Designing a nanobody against a putative pterin-4-alpha-carbinolamine dehydratase

The target is a putative pterin-4-alpha-carbinolamine dehydratase from Pseudomonadota; the sequence may be one domain of it.

Target sequence: MSEDLASQTCTPCRGGVPPLTPDEAEALLPQAPGWDLVDGATRLERRFSFANFAEALAFVDRVGQLAEEQGHHPEISFGWGHATVSWRTKKIKGLHRNDFIMAVRSGELVG

Starting nanobody, numbered sequentially from its first residue: QVQLQESGGGLVQAGGSLRLSCKASGITFSKYFTTWYRQAPGKERELVALIGTFGLAHTVDSVKGRFTISRDNVQNTVYLEMNNLKPEDTAVYYCNALDLLTNENYWGQGTQVTVSS

In silico complex, binder last:
């Protein structure tokens, strides 16, 4: 049985942990449909589309609440009809399993 | 038990101002996505303004520059400041609180705003 990222929670990331290698990140990517590996596999990014500004802001707010709950925070840009969410772990200057957990879970907040 | 109570409506002359209040019990507004809607007779209910849990506010184009939404966390109250009112602003105004985790909506009973020409 494969472990489902959507059902997992973030764990504290120690600064001495190496980031996921590009190969390791690529192996996890199929579990995060709609997300792209960018900047040499150091960041996850996904653009979301909405009918208007209110829907985009409600989504951004949902992602923010998840981020506060899990203690792991994204970079977000949004405007009329769109939002782009970016995950990475700054203290290791790359990707951690937490970034994939948050990508999957934040992607499921599209309502 | 969640209850939202709107107040501050009434009859006002065109060009005038009103301040609507929505006071909550049973929830803390700072944890809810809060929206003012309005419904004119024979029309569908429409969004007017919203404020997110982090305090980001937005008003729709038809009231941009005239209406302002705000939240007072001490009083547990959300406000709609309405300036330069027009007859087309005449409607029942409703406060809505959305629980972003459960997607449950809580509604107030509405307050009538009537703008005379």
């Amino acid at each position: 049985m494969s472990e489902d990222l959507a059902s997992q929670t973030c764990t504290p990331c120690r600064g001495g942990v190496p980031p996921l290698t590009p190969d390791e990140a690529e192996a996890l990517l199929p579990q995060a449909p709609g997300w792209d590996l960018v900047d040499g596999a150091t960041r996850l990014e996904r653009r979301f589309s909405f009918a208007n500004f209110a829907e985009a802001l409600a989504f951004v707010d949902r992602v923010g609440q998840l981020a506060e709950e899990q203690g792991h925070h994204p970079e977000i840009s949004f405007g009329w009809g769109h939002a782009t969410v970016s995950w990475r772990t700054k203290k290791i200057k790359g990707l951690h399993r937490n970034d994939f957990i948050m990508a999957v879970r934040s992607g499921e907040l599209v309502g | 038990q969640v209850q939202l109570q709107e107040s501050g409506g009434g009859l006002v002359q065109a060009g005038g101002s009103l301040r609507l209040s929505c006071k909550a019990s049973g929830i803390t507004f700072s944890k809810y996505f809060t929206t003012w809607y309005r419904q004119a007779p024979g029309k569908e209910r429409e969004l007017v303004a919203l404020i997110g849990t982090f305090g980001l506010a937005h008003t729709v184009d038809s009231v941009k520059g005239r209406f302002t939404i705000s939240r007072d966390n001490v009083q547990n109250t959300v406000y709609l400041e309405m300036n330069n009112l027009k007859p087309e602003d005449t409607a029942v105004y409703y406060c809505n609180a959305l629980d972003l985790l459960t997607n449950e909506n809580y509604w107030g009973q509405g307050t009538q705003v009537t703008v005379s020409s």

The structures and binding effects described here were both computed, using model-generated interfaces, and none of them was measured.

1. The first trial made one substitution in CDR3, N103R. Predicted binding was unchanged, so the starting design remained the incumbent. The binder's N103 had hydrogen-bonded to the target's R62. R103 lay against R62 instead and its side chain hydrogen-bonded to the backbone of the target's L109 and G111, while the binder's L100 gained a backbone hydrogen bond to R62. The new contacts may have been offset by placing two positive charges close together.

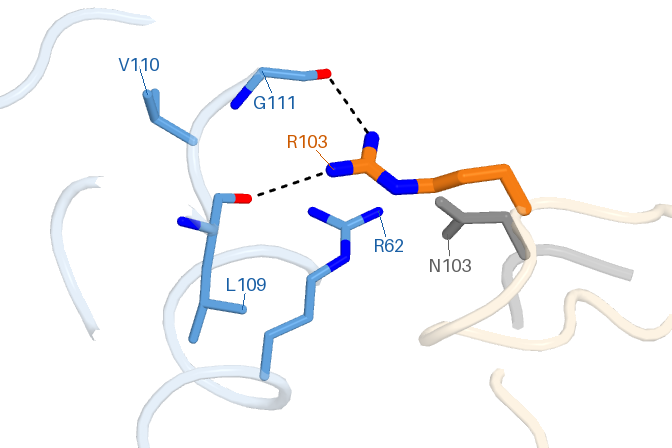
N103R in close-up, with the old side chain in gray, the new one in orange and the target's R62, L109, V110 and G111 in blue. Throughout, dashed lines are the polar contacts of just the one model drawn; a bond that most other predictions lack is treated as absent in the text.

2. Trial 2 returned to the starting design and changed another CDR3 residue, L100P. Predicted binding was reduced, and the substitution was dropped. L100 had rested against the target's D61 and R62. The model gave no reliable placement for the variant, so the proline's own contacts are unknown. Proline is more rigid than leucine and has a smaller side chain, which may have disturbed this part of the loop.

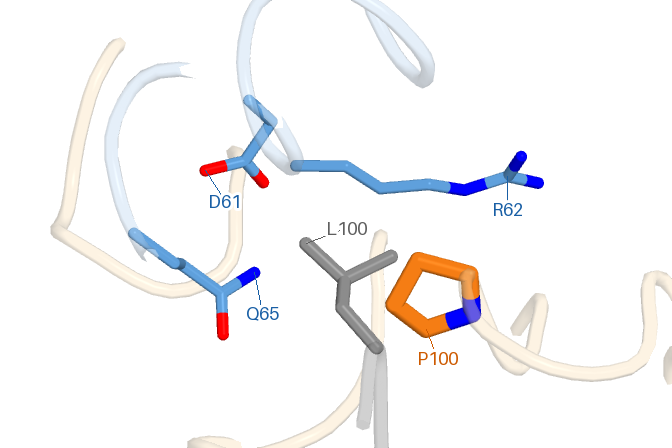
L100P in close-up, with the target's D61, R62 and Q65.

3. Trial 3 combined two CDR2 substitutions with one in CDR3: L50I/H58Y/N103R. Predicted binding improved, and the triple variant became the incumbent. I50 kept its contact with the target's A54 but lost the one with L57. Y58 still packed against F53, as H58 had. R103 hydrogen-bonded to the backbone of G111, again with its charge near R62, and L100 again gained a backbone hydrogen bond to R62. Tyrosine's larger aromatic ring may suit F53 better than histidine's, but the three changes came together and none can be credited alone.

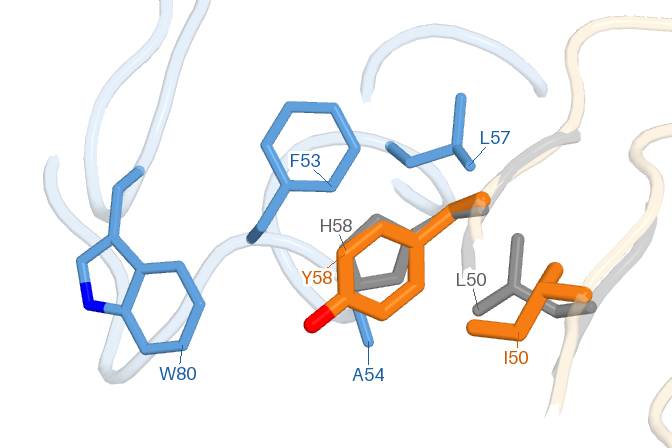
L50I and H58Y in close-up, with the target's F53, A54, L57 and W80.

4. Trial 4 changed two CDR3 positions in the new incumbent, L98E/L100P. Predicted binding was greatly improved, and both substitutions were carried forward. L98 had made no steady contact with the target, whereas E98 came just within reach of R62. P100 covered R62 and Q65, in place of L100's contacts with D61 and R62. Elsewhere, the binder's T53 gained a hydrogen bond to Q65 and Y58 reached A54. A negative charge near R62 is a plausible benefit. Proline alone had done poorly in the starting design, so its effect seems to depend on its surroundings.

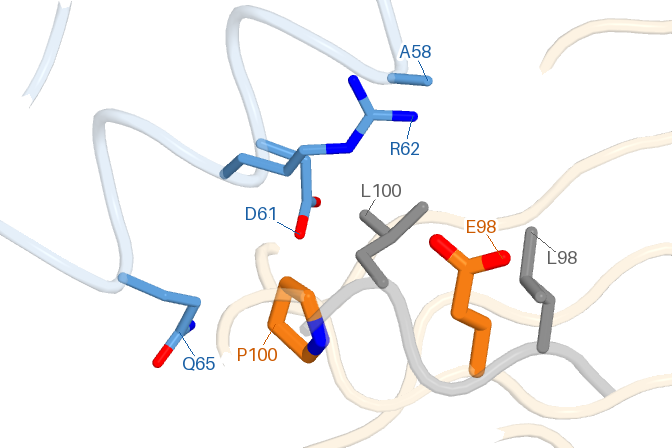
L98E and L100P in close-up, with the target's A58, D61, R62 and Q65.

5. Trial 5 made two CDR2 substitutions, G52K/Y58L. Predicted binding was greatly reduced, and the incumbent stood. G52 had made only slight contact with the target's D61, while Y58 had packed against F53 and A54. No dependable pose emerged for the variant. Losing the aromatic ring beside F53 may have hurt. Lysine's positive charge might have been expected to suit D61, so the contacts give no clear case against it, and the pair cannot be separated.

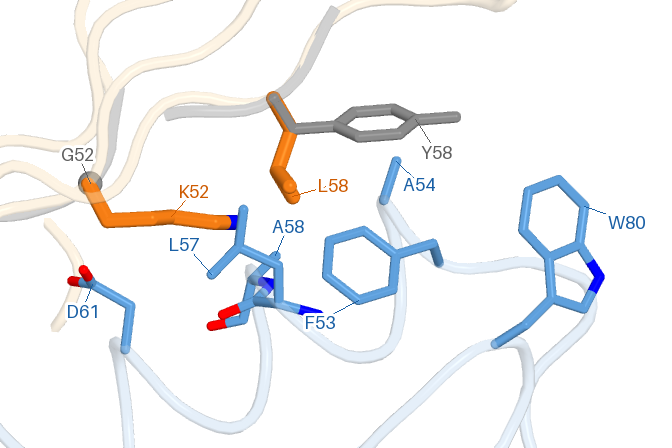
G52K and Y58L laid onto the earlier design's pose, with the target's F53, A54, L57, A58, D61 and W80.

6. Trial 6 placed two substitutions in CDR3, P100D/R103Q. Predicted binding was greatly reduced, and neither was kept. P100 had packed against the target's R62 and Q65; R103 had lain along R62 and hydrogen-bonded to the backbone of G111. The variant's interface could not be modelled with confidence. Aspartate's charge might seem suited to R62, but it also sits near the target's acidic D61, which may have counted against it. The trial does not show which substitution did the harm.

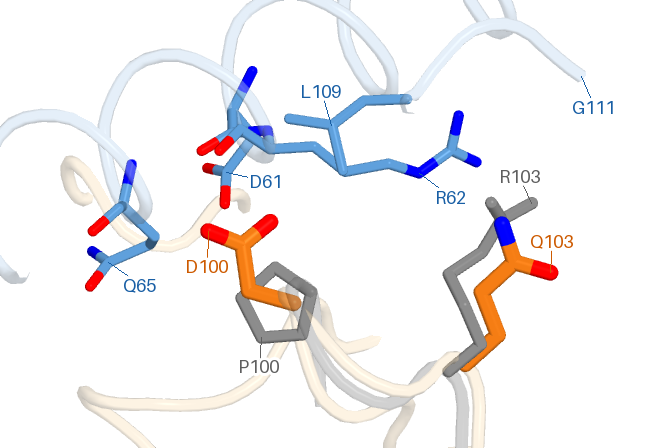
P100D and R103Q laid onto the earlier design's pose, with the target's D61, R62, Q65, L109 and G111.

7. Trial 7 tested a single CDR2 substitution, T53V. Predicted binding was greatly reduced, and T53 was retained. The threonine had hydrogen-bonded to the target's D61 and Q65 through its side chain, with a further backbone hydrogen bond to D61. Valine is similar in size but has no hydroxyl, so the likeliest loss is the side-chain hydrogen bonding. The variant had no trustworthy pose in which to check this.

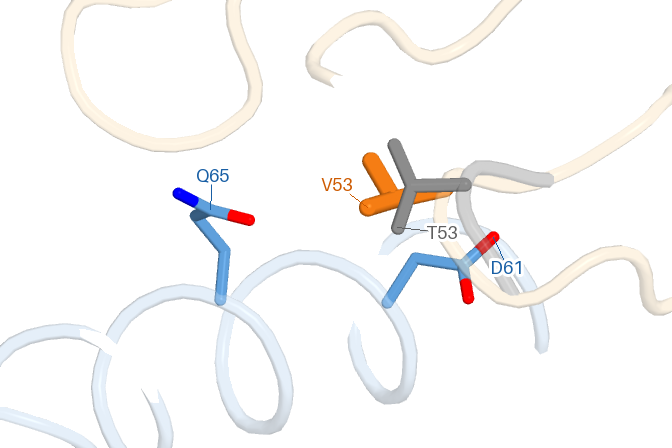
T53V in close-up, with the target's D61 and Q65.

8. Trial 8 paired a CDR1 substitution with one in CDR2, F33Y/F54T. Predicted binding was greatly reduced, and the incumbent was unchanged. F33 had packed against the target's L57, A58 and D61, and F54 against G64, Q65 and E68. The first substitution adds a hydroxyl beside largely nonpolar neighbors; the second removes a broad aromatic surface. Either could plausibly be costly, but the model settled on no clear interface and the two were not tested apart.

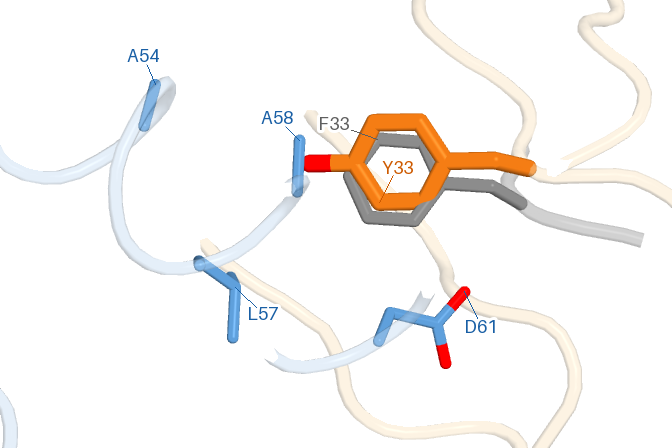
F33Y in close-up, with the target's A54, L57, A58 and D61.

9. Trial 9 put two arginines into CDR2, F54R/L56R. Predicted binding was greatly reduced, and both were rejected. F54 had covered the target's G64, Q65 and E68, while L56 had packed against the hydrophobic L57 and F78. A charged side chain is a poor match for L57 and F78, which may explain part of the loss. R54 might have paired with the acidic E68, but no reliable pose showed it doing so.

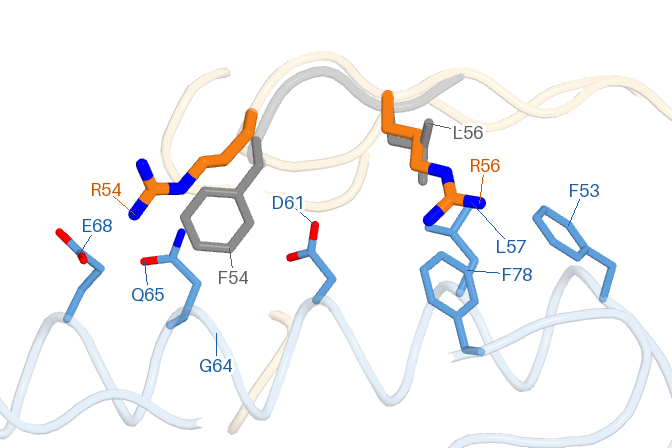
F54R and L56R laid onto the earlier design's pose, with the target's F53, L57, D61, G64, Q65, E68 and F78.

10. Trial 10 made three substitutions, L56Q/Y58I in CDR2 and P100L in CDR3. Predicted binding was greatly reduced, and the incumbent remained. L56 had packed against the target's L57 and F78, Y58 against F53 and A54, and P100 against R62 and Q65. The variant's pose was too uncertain to interpret. Polar glutamine beside L57 and F78 is one plausible problem and the loss of tyrosine's ring another, but the blame cannot be divided among the three.

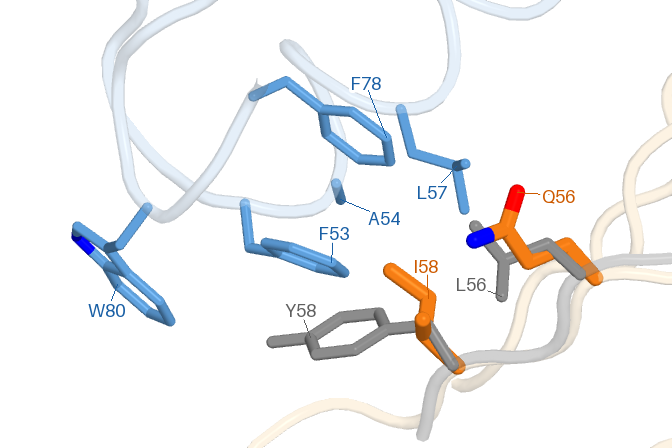
L56Q and Y58I in close-up, with the target's F53, A54, L57, F78 and W80.

11. Trial 11 reversed a charge in CDR3 with R103E. Predicted binding was greatly reduced, so R103 stayed. The arginine had packed along the target's R62, despite their like charges, and hydrogen-bonded to the backbone of G111. On charge alone, glutamate should have suited R62 better. The contacts do not explain why it fared so badly, and the variant lacked a confident placement.

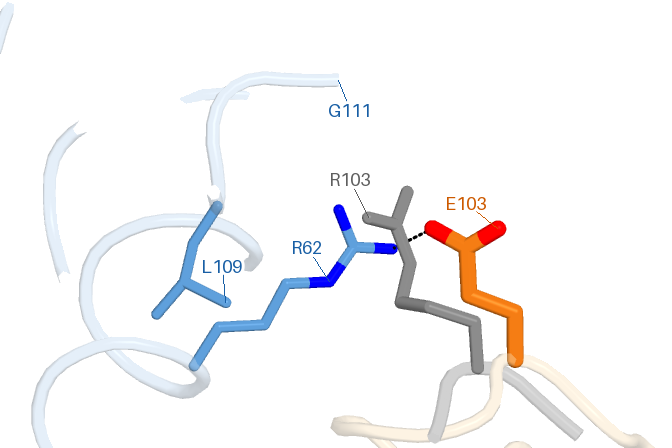
R103E in close-up, with the target's R62, L109 and G111.

12. Trial 12 joined a CDR2 substitution to one in CDR3, G52R/L101A. Predicted binding was greatly reduced, and neither was adopted. G52 had only grazed the target's D61, whereas L101 had packed against Q65, L66 and E69. Alanine's much smaller side chain would be expected to give up much of that packing. The arginine may also have contributed, and no sound pose was available to tell them apart.

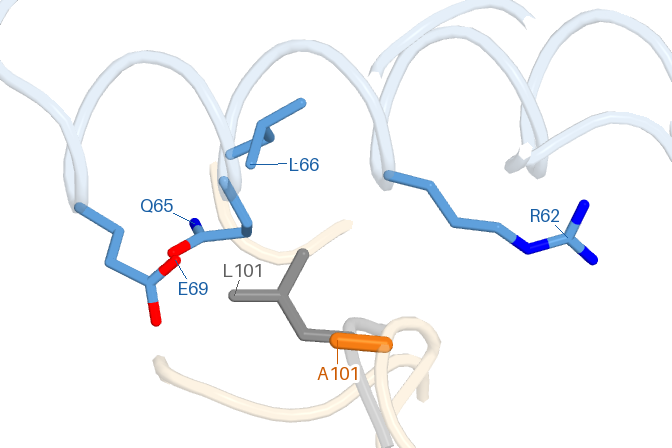
L101A laid onto the earlier design's pose, with the target's R62, Q65, L66 and E69.

13. Trial 13 returned position 103 to its original residue, R103N, with the rest of the incumbent intact. Predicted binding was greatly reduced, and the arginine was kept. It had packed on the target's R62 and hydrogen-bonded to the backbone of G111. Asparagine is shorter and may not have reached as well from the altered CDR3. It had served in the starting design, but beside L98 and L100 rather than E98 and P100. The variant's contacts could not be resolved.

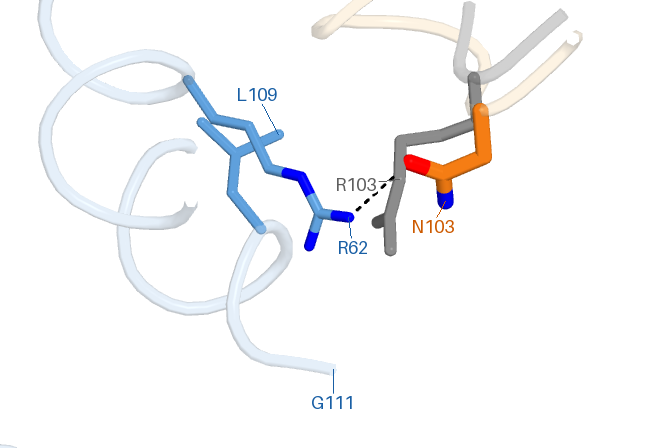
R103N in close-up, with the target's R62, L109 and G111.

14. Trial 14 changed one CDR3 residue, E98Y. Predicted binding was greatly reduced, and E98 was retained. The glutamate had made only slight contact with the target's R62, yet replacing it alone was costly. The likeliest reason is the loss of a negative charge near that arginine, although the variant yielded no pose firm enough to confirm it.

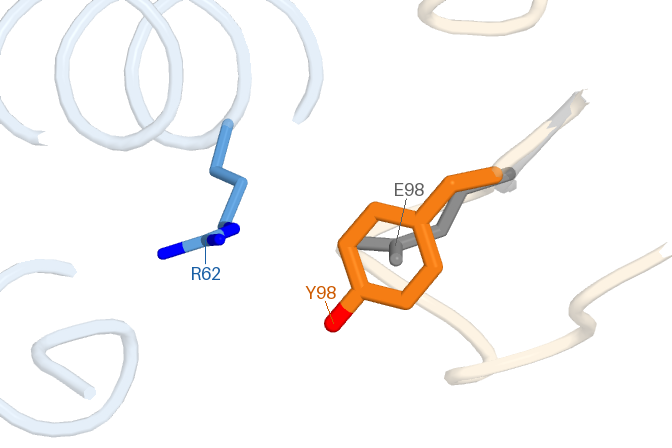
E98Y laid onto the earlier design's pose, with the target's R62.

15. Trial 15 made a single CDR1 substitution, F33L. Predicted binding improved, and the variant became the incumbent. L33 kept the contacts with the target's A58 and D61 but gave up L57. Around it, the binder's framework residue L47 gained contact with A54 as I50 lost it, F54 gained a backbone hydrogen bond to D61, and the side chain of R103 added a hydrogen bond to the backbone of L109. The smaller leucine may have let its neighbors settle more favorably.

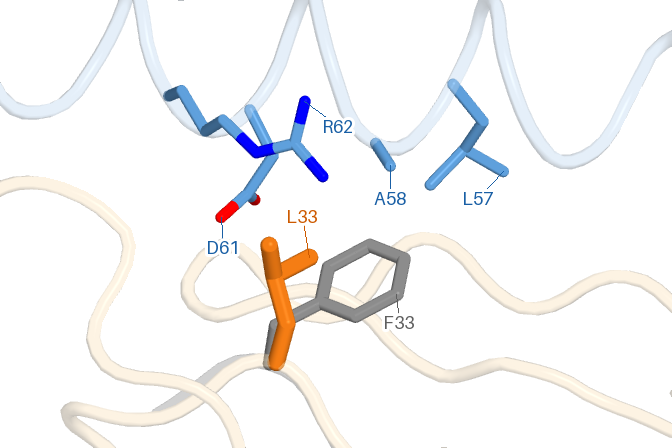
F33L in close-up, with the target's L57, A58, D61 and R62.

16. Trial 16 tested R103Q by itself in CDR3. Predicted binding was unchanged, so the incumbent held its place. Q103 still packed against the target's R62 but lost R103's hydrogen bonds to the backbone of L109 and G111. Removing the like charge near R62 may have balanced that loss. The result also hints that P100D was the more harmful half of trial 6, although that pair was tested with F33 in place.

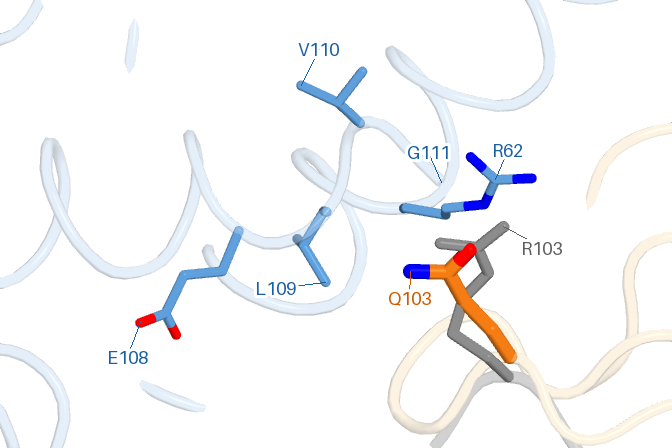
R103Q in close-up, with the target's R62, E108, L109, V110 and G111.

17. Trial 17 combined T53S in CDR2 with R103N in CDR3. Predicted binding was greatly reduced, and the incumbent was kept. S53 preserved the hydrogen bonds to the target's D61 and Q65 but no longer packed against D61. N103 made only marginal contact with R62 and lost the hydrogen bonds to the backbone of L109 and G111; the binder's L101 also lost E69. Asparagine's shorter reach is the likelier cause, given trial 13, but serine's share remains unknown.

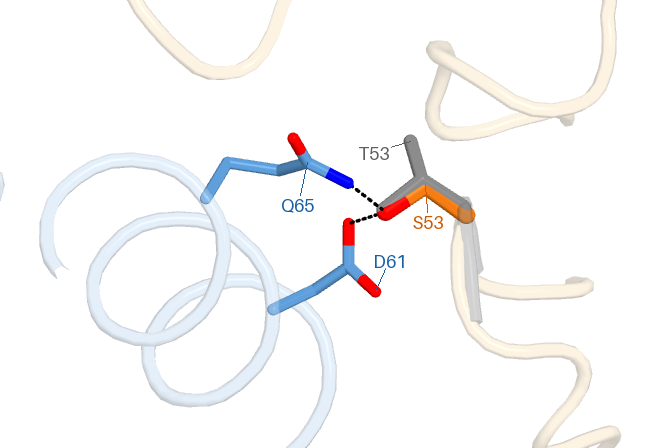
T53S in close-up, with the target's D61 and Q65.

The overall best was the design from trial 15, whose predicted binding was greatly improved over the start. It carries F33L/L50I/H58Y/L98E/L100P/N103R.

Final nanobody sequence: QVQLQESGGGLVQAGGSLRLSCKASGITFSKYLTTWYRQAPGKERELVAIIGTFGLAYTVDSVKGRFTISRDNVQNTVYLEMNNLKPEDTAVYYCNAEDPLTRENYWGQGTQVTVSS

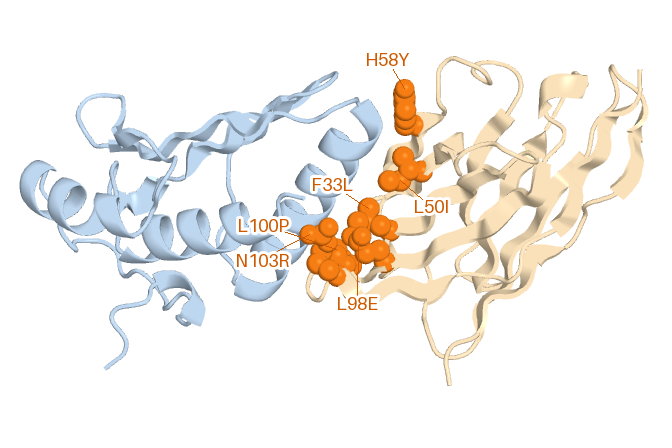
The whole final complex, with the target in pale blue, the binder in pale orange and the side chains that differ from the start shown as orange spheres.

What does this target want from a binder? The predictions favor a nonpolar surface over the target's F53, A54, L57, A58 and F78. In the final design, L33, L47, I50, L56 and Y58 provide it. Leucine is the best residue tried at 33. At 56, both polar or charged replacements failed, and at 58 so did both aliphatic ones, but always alongside other changes. Leucine at 56 and an aromatic residue at 58 are therefore sensible defaults, not proven requirements.

Beside that surface, the target's D61 and Q65 favor a hydrogen-bonding side chain at position 53. Threonine is the safest choice: valine failed alone, and serine was tested only with another substitution. F54 and L101 extend the packing along G64, Q65, L66, E68 and E69. Their replacements also failed only in combinations, so keeping both large and nonpolar is prudent. The same caution applies to G52, where lysine and arginine each appeared in a failed pair.

The target's R62 favors a negative charge at position 98, where the final model shows E98 forming a salt bridge. That does not make every acid near R62 welcome, since glutamate at 103 failed alone. Position 103 is better served by arginine or, in the final setting, glutamine; asparagine became a liability once CDR3 had changed. Proline at 100 is favored alongside E98, but not in the original loop. The broader lesson is to judge CDR3 residues together, because the value of one can depend on its neighbors.